Shaping a nanobody for a helical face of a Salmonella regulator

A helical surface that mixes aromatic and aliphatic side chains with amides and charges poses a double problem: a binder must cover the greasy parts without stranding the polar ones. The target here was such a surface on an ANR family transcriptional regulator from Salmonella enterica, and the binder was a nanobody. All structures were predictions, and binding effects were judged by scoring those models, not by experiment.

Target: MRTDKKMESFIYYANLASNAERAKRFSLAEDLWNKAALYSSNGYNIEWAYNRMSFCKKQKDLIFYQTS

Starting nanobody: QVQLQESGGGLVQPGGSLRLSCAASGSISSMLGMGWYRQDPGKGRELVALIYEGGGTNYAGSVKGRFTISRDNAKNTVYLEMSSLKPEDTAVYYCNAVTESSRGSLEEFWGQGTQVTVSS

This is the structural model for those sequences.
Amino acid sequence: MRTDKKMESFIYYANLASNAERAKRFSLAEDLWNKAALYSSNGYNIEWAYNRMSFCKKQKDLIFYQTS
Amino acid sequence: QVQLQESGGGLVQPGGSLRLSCAASGSISSMLGMGWYRQDPGKGRELVALIYEGGGTNYAGSVKGRFTISRDNAKNTVYLEMSSLKPEDTAVYYCNAVTESSRGSLEEFWGQGTQVTVSS
Repeated sequence: MRTDKKMESFIYYANLASNAERAKRFSLAEDLWNKAALYSSNGYNIEWAYNRMSFCKKQKDLIFYQTS
Repeated sequence: QVQLQESGGGLVQPGGSLRLSCAASGSISSMLGMGWYRQDPGKGRELVALIYEGGGTNYAGSVKGRFTISRDNAKNTVYLEMSSLKPEDTAVYYCNAVTESSRGSLEEFWGQGTQVTVSS
């Protein structure tokens, strides 16, 4: 199988996104997952990145609600 | 704002070596990672090498074993040591930095590019 040259960029932003998500920095993580999706050519990776974006967006809203 | 200054590009024969440098300056809240991309005419930018804040690295398969990325944290500078250069490595090389702003949002910065030409 030929390696898609976008795969390394996906891994880069996905790793950054995962680290931000684990640190509960959901706004940053959302931005990073969006970036990862742009570099993905794999439908499963794109769907996964969008699912993580959605999770981060929900977590942002929960934190805002709890602190307001 | 962050500015990225590339240097070290040039013309080299196949099998030769070059070292690219990228110095970051300006207001940097948090550096998440830096890397090198390259671009063939008429195509998108391709990741070449990256280095994370913690020192981890990753390489494109086409350059693994020939290129080495490293960082000097004191100078906010990354280097790309390129050896065993091939004509296929001919491209404009761009430095990239990914940072977090003081407001917690993603910021991405690009250098102006440096030409590497591998030709006999």

Numbering runs sequentially along each chain, not by an antibody scheme. Every mutation was in the nanobody, and each mutant was compared with its parent, the best design up to that point. The starting nanobody had no reliably predicted binding mode.

Mutant 1. Leu32 to Phe, Glu100 to Met and Leu106 to Tyr together ranked worse. The extra hydrophobic and aromatic surface in CDR1 and CDR3 left the placement uncertain, so there were no contacts to interpret.

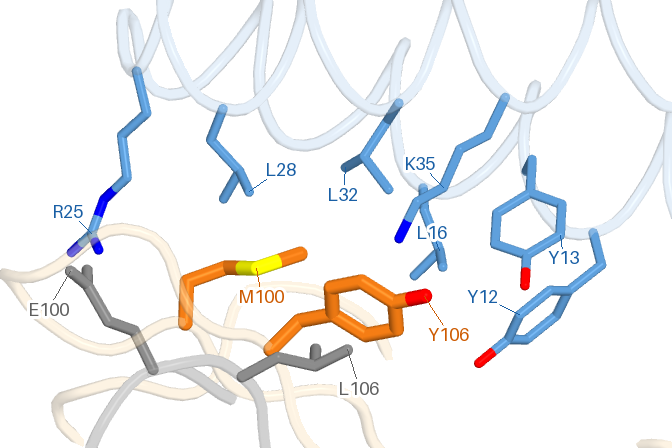
Leu106 to Tyr and Glu100 to Met near target Tyr13, Arg25 and Leu28, with the parent overlaid on the mutant's pose, old side chains gray, new ones orange and target residues blue. Dashes in these pictures mark polar contacts in a single prediction; some don't hold up in repeat predictions, and the text doesn't count them.

Mutant 2. Gly33 to Ser, Tyr52 to His and Leu106 to Tyr were inferior by the score. With a change in each CDR, the nanobody still found no convincing position.

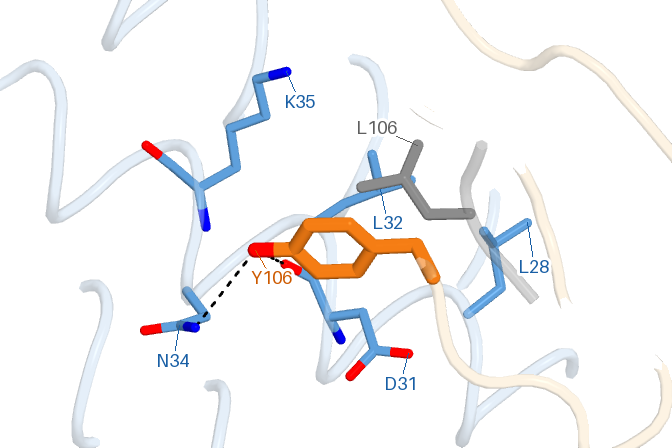
Leu106 to Tyr near target Leu28, Asp31, Leu32 and Lys35.

Mutant 3. Leu50 to Glu with Tyr52 to Asp reduced predicted binding. Two carboxylates in CDR2 would be costly to bury, but with no dependable model that explanation remained a guess.

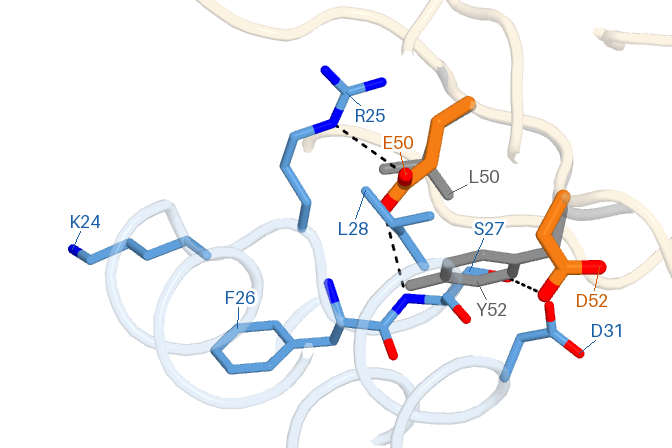
Leu50 to Glu and Tyr52 to Asp near target Lys24, Arg25 and Phe26, with the parent overlaid.

Mutant 4. Asn96 to Val, Glu100 to Asp and Gly104 to Trp, all in CDR3, gave a predicted loss. The binding mode stayed unresolved, and the starting sequence remained the parent.

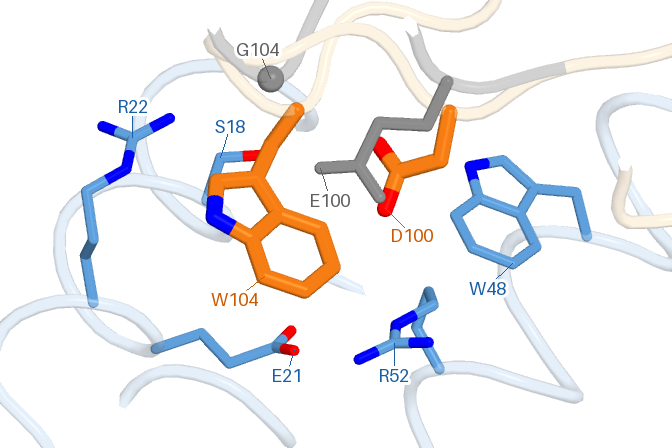
Glu100 to Asp and Gly104 to Trp near target Arg22, Trp48 and Arg52, with the parent overlaid.

Mutant 5. Leu106 to Phe ranked better and became the parent. A credible complex emerged, with this CDR3 ring resting against target Asp31, Leu32 and Lys35. A broad, rigid side chain probably covered the target's leucine and the aliphatic stem of its lysine more effectively.

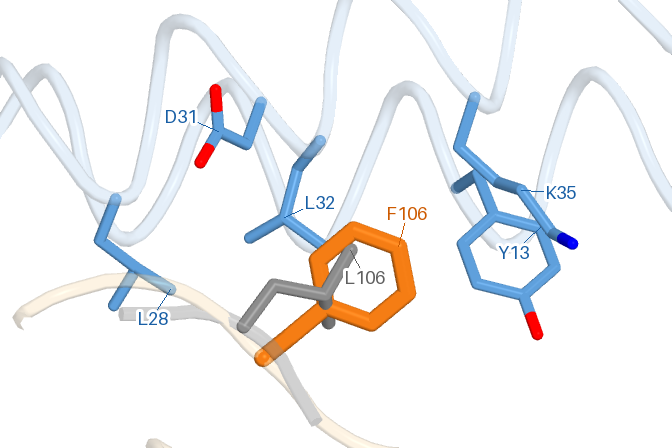
Leu106 to Phe near target Asp31, Leu32 and Lys35.

Mutant 6. Met34 to Leu, Asn96 to Leu and Gly104 to Ile caused a large predicted loss, and the defined complex disappeared. The first two positions had only grazed target Tyr12, whereas the Gly104 backbone had hydrogen-bonded to target Ser27 and Leu28. A branched side chain may have disturbed that close approach, though it was not tested alone.

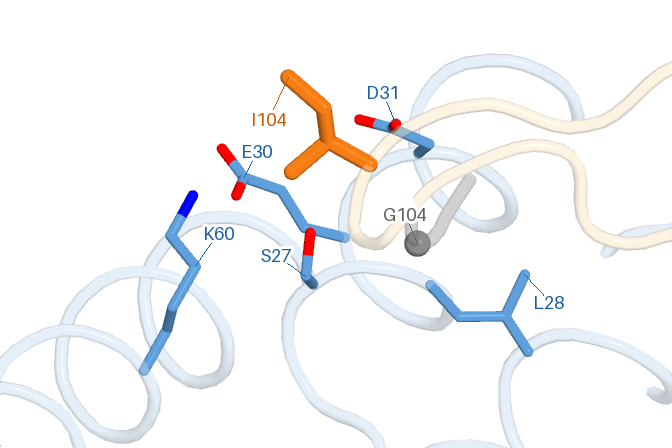
Gly104 to Ile near target Ser27, Leu28 and Asp31, overlaid on the parent's pose.

Mutant 7. Leu50 to Trp and Tyr52 to Thr ranked far worse, leaving no reliable placement. Both CDR2 residues had lain against target Tyr12, and Tyr52 had also contacted target Leu16 and hydrogen-bonded to target Asn15. Either crowding by the indole or removal of the phenol could have been responsible.

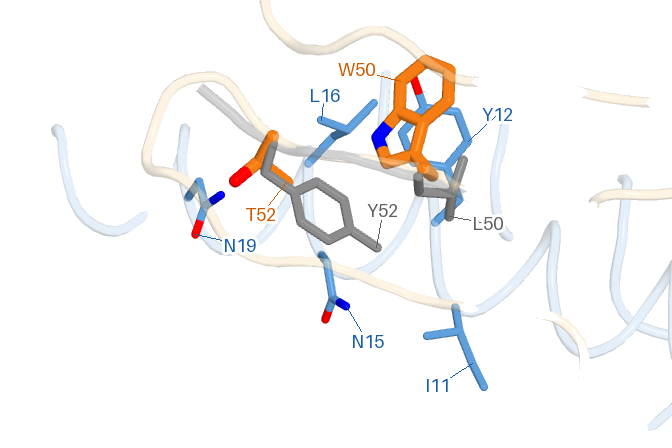
Leu50 to Trp and Tyr52 to Thr near target Tyr12, Asn15 and Leu16, overlaid on the parent's pose.

Mutant 8. Tyr52 to Thr alone left predicted binding essentially unchanged, and the parent was kept. Threonine retained only the contact with target Leu16, and Gly104 lost its bond to target Ser27. In apparent compensation, target Tyr12 gained a backbone hydrogen bond with binder Met34 and packing from binder Leu47. This implicated Trp50, alone or in combination, in the previous loss.

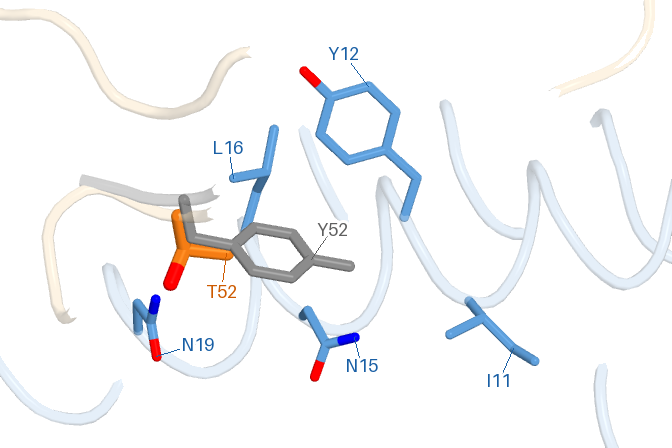
Tyr52 to Thr near target Tyr12, Asn15 and Leu16.

Mutant 9. Leu32 to Val with Gly33 to Leu was markedly inferior by the score, and the binding mode became uncertain. Binder Leu32 had met target Leu28, while Gly33 had skimmed target Tyr12 and Leu16. The pair plausibly shortened a useful contact while adding bulk where there was little room.

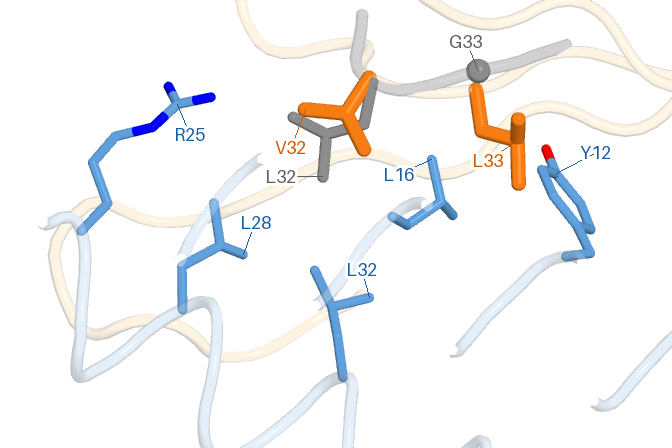
Leu32 to Val and Gly33 to Leu near target Tyr12, Leu16 and Leu28, overlaid on the parent's pose.

Mutant 10. Val98 to Ser, Gly104 to Leu and Phe106 to Leu sharply reduced predicted binding. No trustworthy complex remained. Val98 had nestled among target Tyr12, Tyr13 and Leu16, a poor setting for a small polar residue, but the mutant also gave up the glycine and the helpful ring.

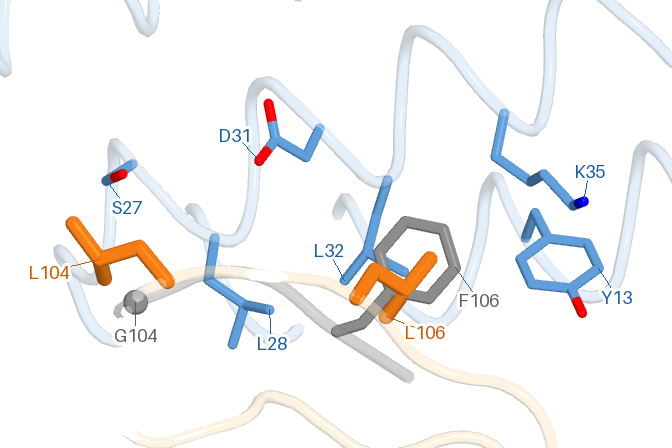
Phe106 to Leu and Gly104 to Leu near target Ser27, Leu28 and Leu32, overlaid on the parent's pose.

Mutant 11. Phe106 to Met and Glu108 to Lys ranked much worse, with no settled orientation. Glu108 had hydrogen-bonded to target Tyr13 and formed a salt bridge with target Lys35. Reversing its charge presumably introduced repulsion, while flexible methionine may have been a poor substitute for the ring.

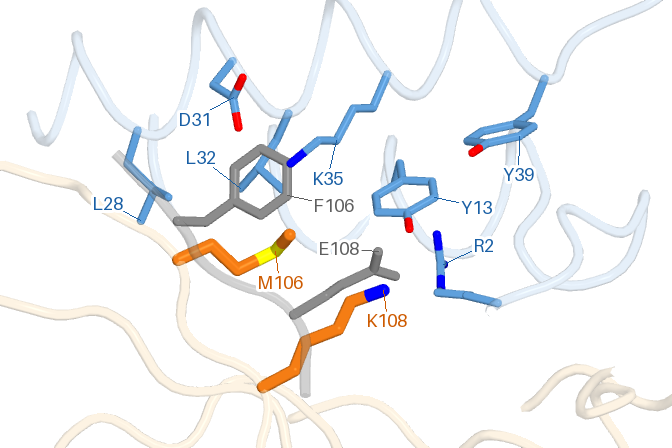
Phe106 to Met and Glu108 to Lys near target Tyr13, Leu32 and Lys35.

Mutant 12. Glu53 to Gln, Ser105 to Lys and Phe106 to Pro improved predicted binding, and all three were carried forward. Proline kept the phenylalanine's partners and added target Leu28, perhaps also stiffening CDR3. Lys105 replaced a hydrogen bond to target Asp31 with a salt bridge, and binder Asn58 gained a hydrogen bond to target Asn15. These changes apparently outweighed losing the salt bridge from Glu53 to target Arg25, both Gly104 backbone bonds and the contact of binder Glu46 with target Lys5.

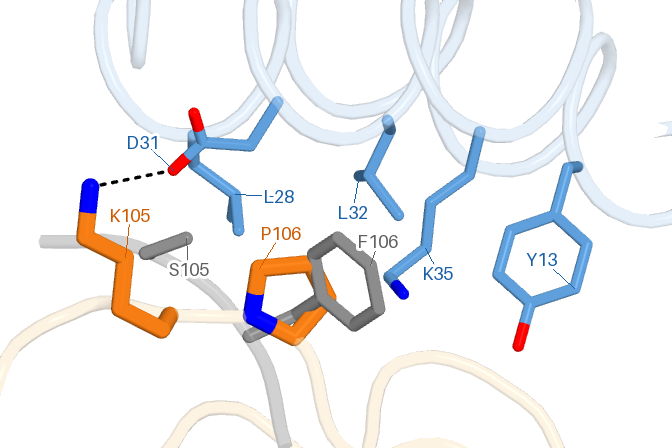
Phe106 to Pro and Ser105 to Lys near target Leu28, Asp31, Leu32 and Lys35.

Mutant 13. Leu32 to Val, Tyr52 to Ser and Gly104 to Asp produced a heavy predicted loss and an indeterminate complex. Two side chains that had covered target Leu28, Tyr12 and Leu16 shrank at once. The new aspartate also replaced a glycine that had brushed target Asp31, possibly setting like charges together.

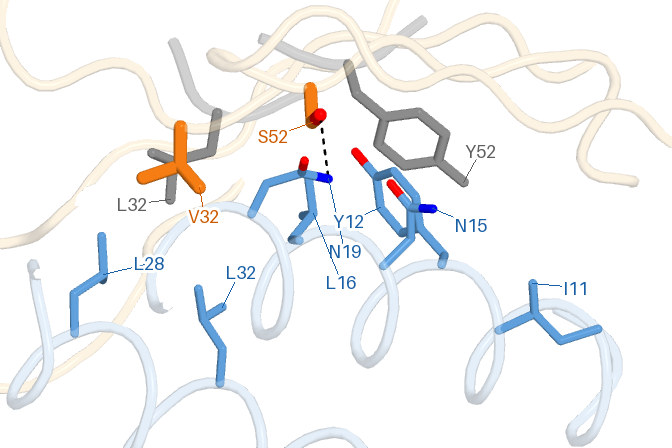
Tyr52 to Ser and Leu32 to Val near target Tyr12, Asn15, Leu16 and Leu28.

Mutant 14. Leu32 to Trp with Gly33 to Phe was far inferior by the score and could not be placed reliably. In this parent, the Gly33 backbone hydrogen-bonded to target Tyr12, and binder Leu32 still touched target Leu28. Two large rings probably did not fit so close to the target.

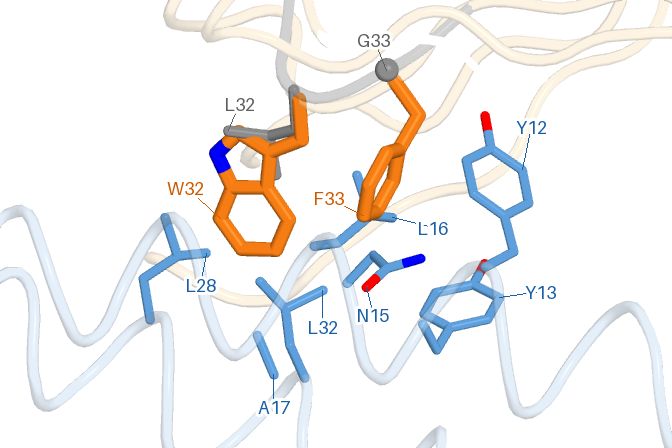
Leu32 to Trp and Gly33 to Phe near target Tyr12, Leu16 and Leu28, overlaid on the parent's pose.

Mutant 15. Met31 to Ile, Tyr59 to Arg and Pro106 to Phe gave a predicted gain and formed the next parent. Positions 31 and 59 had no consistent target contact before or after. Phe106 gave up target Leu28 but added a backbone hydrogen bond to target Asp31. The nanobody shifted, bringing its Glu46 into a salt bridge with target Lys5 and its Gly61 backbone into a bond with target Glu8. It lost the Lys105 salt bridge and the hydrogen bonds from its Asn58 and Asn96 to target Asn15 and Tyr12. No single mutation could be credited.

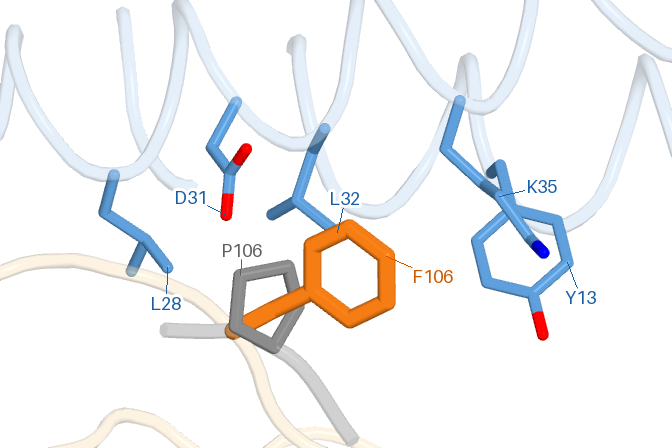
Pro106 to Phe near target Leu28, Asp31, Leu32 and Lys35.

Mutant 16. Lys105 to Ser and Phe106 to Pro ranked better and were retained. Serine made only glancing contact where lysine had leaned on target Asp31, and proline kept the packing on target Asp31, Leu32 and Lys35 without the backbone bond. The benefit may have arisen farther away: binder Tyr37 and Asn96 gained hydrogen bonds to target Ser9 and Tyr12, respectively. Binder Leu47 moved from target Glu8 to the more hydrophobic Met7, while binder Glu46 released target Lys5.

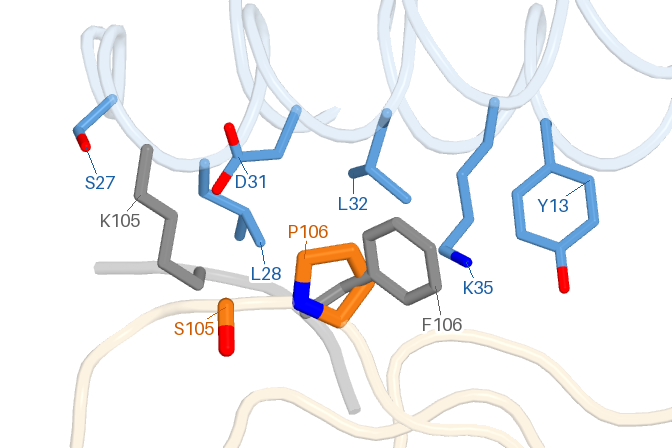
Phe106 to Pro and Lys105 to Ser near target Asp31, Leu32 and Lys35.

Mutant 17. Leu50 to Phe, Asn96 to Thr and Ala97 to Ser greatly reduced predicted binding, and confidence in the complex was lost. All three had bordered target Tyr12, Ala97 only loosely. A larger residue at 50 may have crowded that ring, while threonine may have been too short to preserve the Asn96 hydrogen bond.

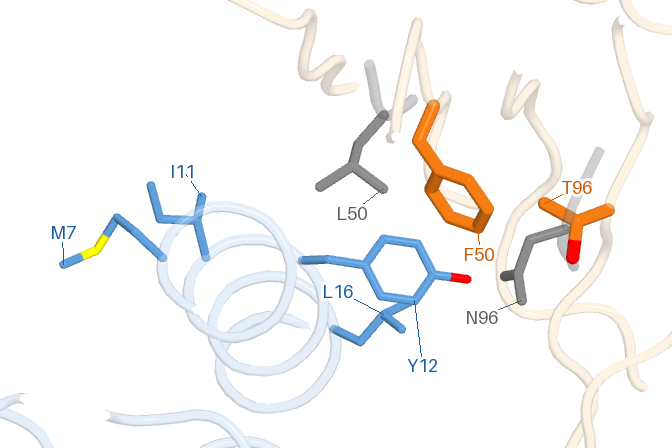
Leu50 to Phe and Asn96 to Thr near target Ile11, Tyr12 and Leu16.

Mutant 18. Asn58 to Phe, Arg59 to Thr and Ser105 to Gly ranked far worse, with no clear binding mode. Asn58 had rested on target Met7, and the other two had made only marginal contacts. Crowding near the methionine or a looser CDR3 was conceivable, but the contacts did not settle it.

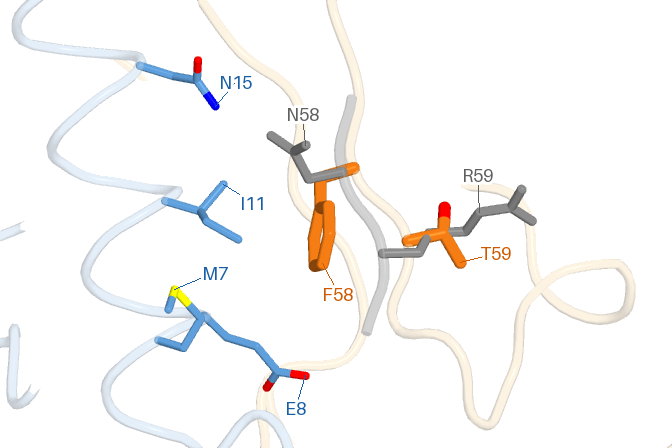
Asn58 to Phe and Arg59 to Thr near target Met7, Glu8 and Ile11.

Mutant 19. Tyr52 to Phe brought a large predicted loss. The ring still lay against target Tyr12, Asn15 and Leu16, but its hydrogen bond to Asn15 was gone. Binder Tyr37 lost its bond to target Ser9, Leu47 slid from target Met7 to Glu8, and Glu46 again touched target Lys5. Threonine had lacked the Asn15 bond without penalty in an earlier parent, so that bond was not universally required. Perhaps a full ring against the target's amide needed its hydroxyl, whereas a small residue allowed repacking.

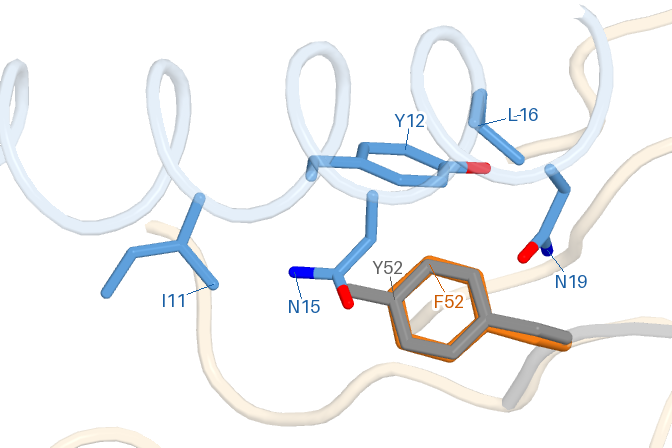
Tyr52 to Phe near target Tyr12, Asn15 and Leu16.

Mutant 16 was the best design overall, ranking far above the start with a confidently predicted interface. Its net mutations were Met31 to Ile, Glu53 to Gln, Tyr59 to Arg and Leu106 to Pro.

Final nanobody: QVQLQESGGGLVQPGGSLRLSCAASGSISSILGMGWYRQDPGKGRELVALIYQGGGTNRAGSVKGRFTISRDNAKNTVYLEMSSLKPEDTAVYYCNAVTESSRGSPEEFWGQGTQVTVSS

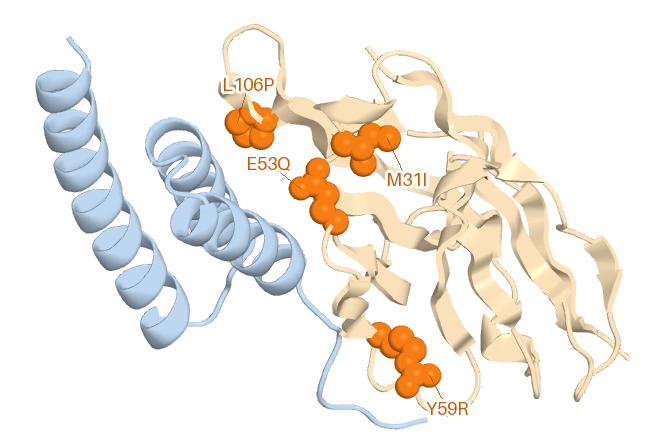
The final complex, with the target pale blue, the nanobody pale orange and side chains that differ from the start as orange spheres.

The predictions favored a close fit around target Tyr12, with packing from binder Tyr37, Leu50, Tyr52 and Val98 and hydrogen bonds from Asn96 and the Gly33 backbone. They also favored a nonpolar ring, proline or phenylalanine, at binder position 106 against target Asp31, Leu32 and Lys35. Binder Leu32 covered target Leu28, while binder Leu47, Asn58 and Ala60 gathered around target Met7. Polar partners completed the modelled interface: binder Tyr52 for target Asn15, Tyr37 for target Ser9, Glu100 for target Arg25 and Glu108 for target Tyr13.

The clearest thing to avoid was phenylalanine at binder position 52. The predictions also disfavored replacing Gly33 or Gly104, enlarging Leu50, altering Leu32 or Asn96, making Val98 polar and reversing the charge of Glu108, although those warnings all came from mutants with several changes.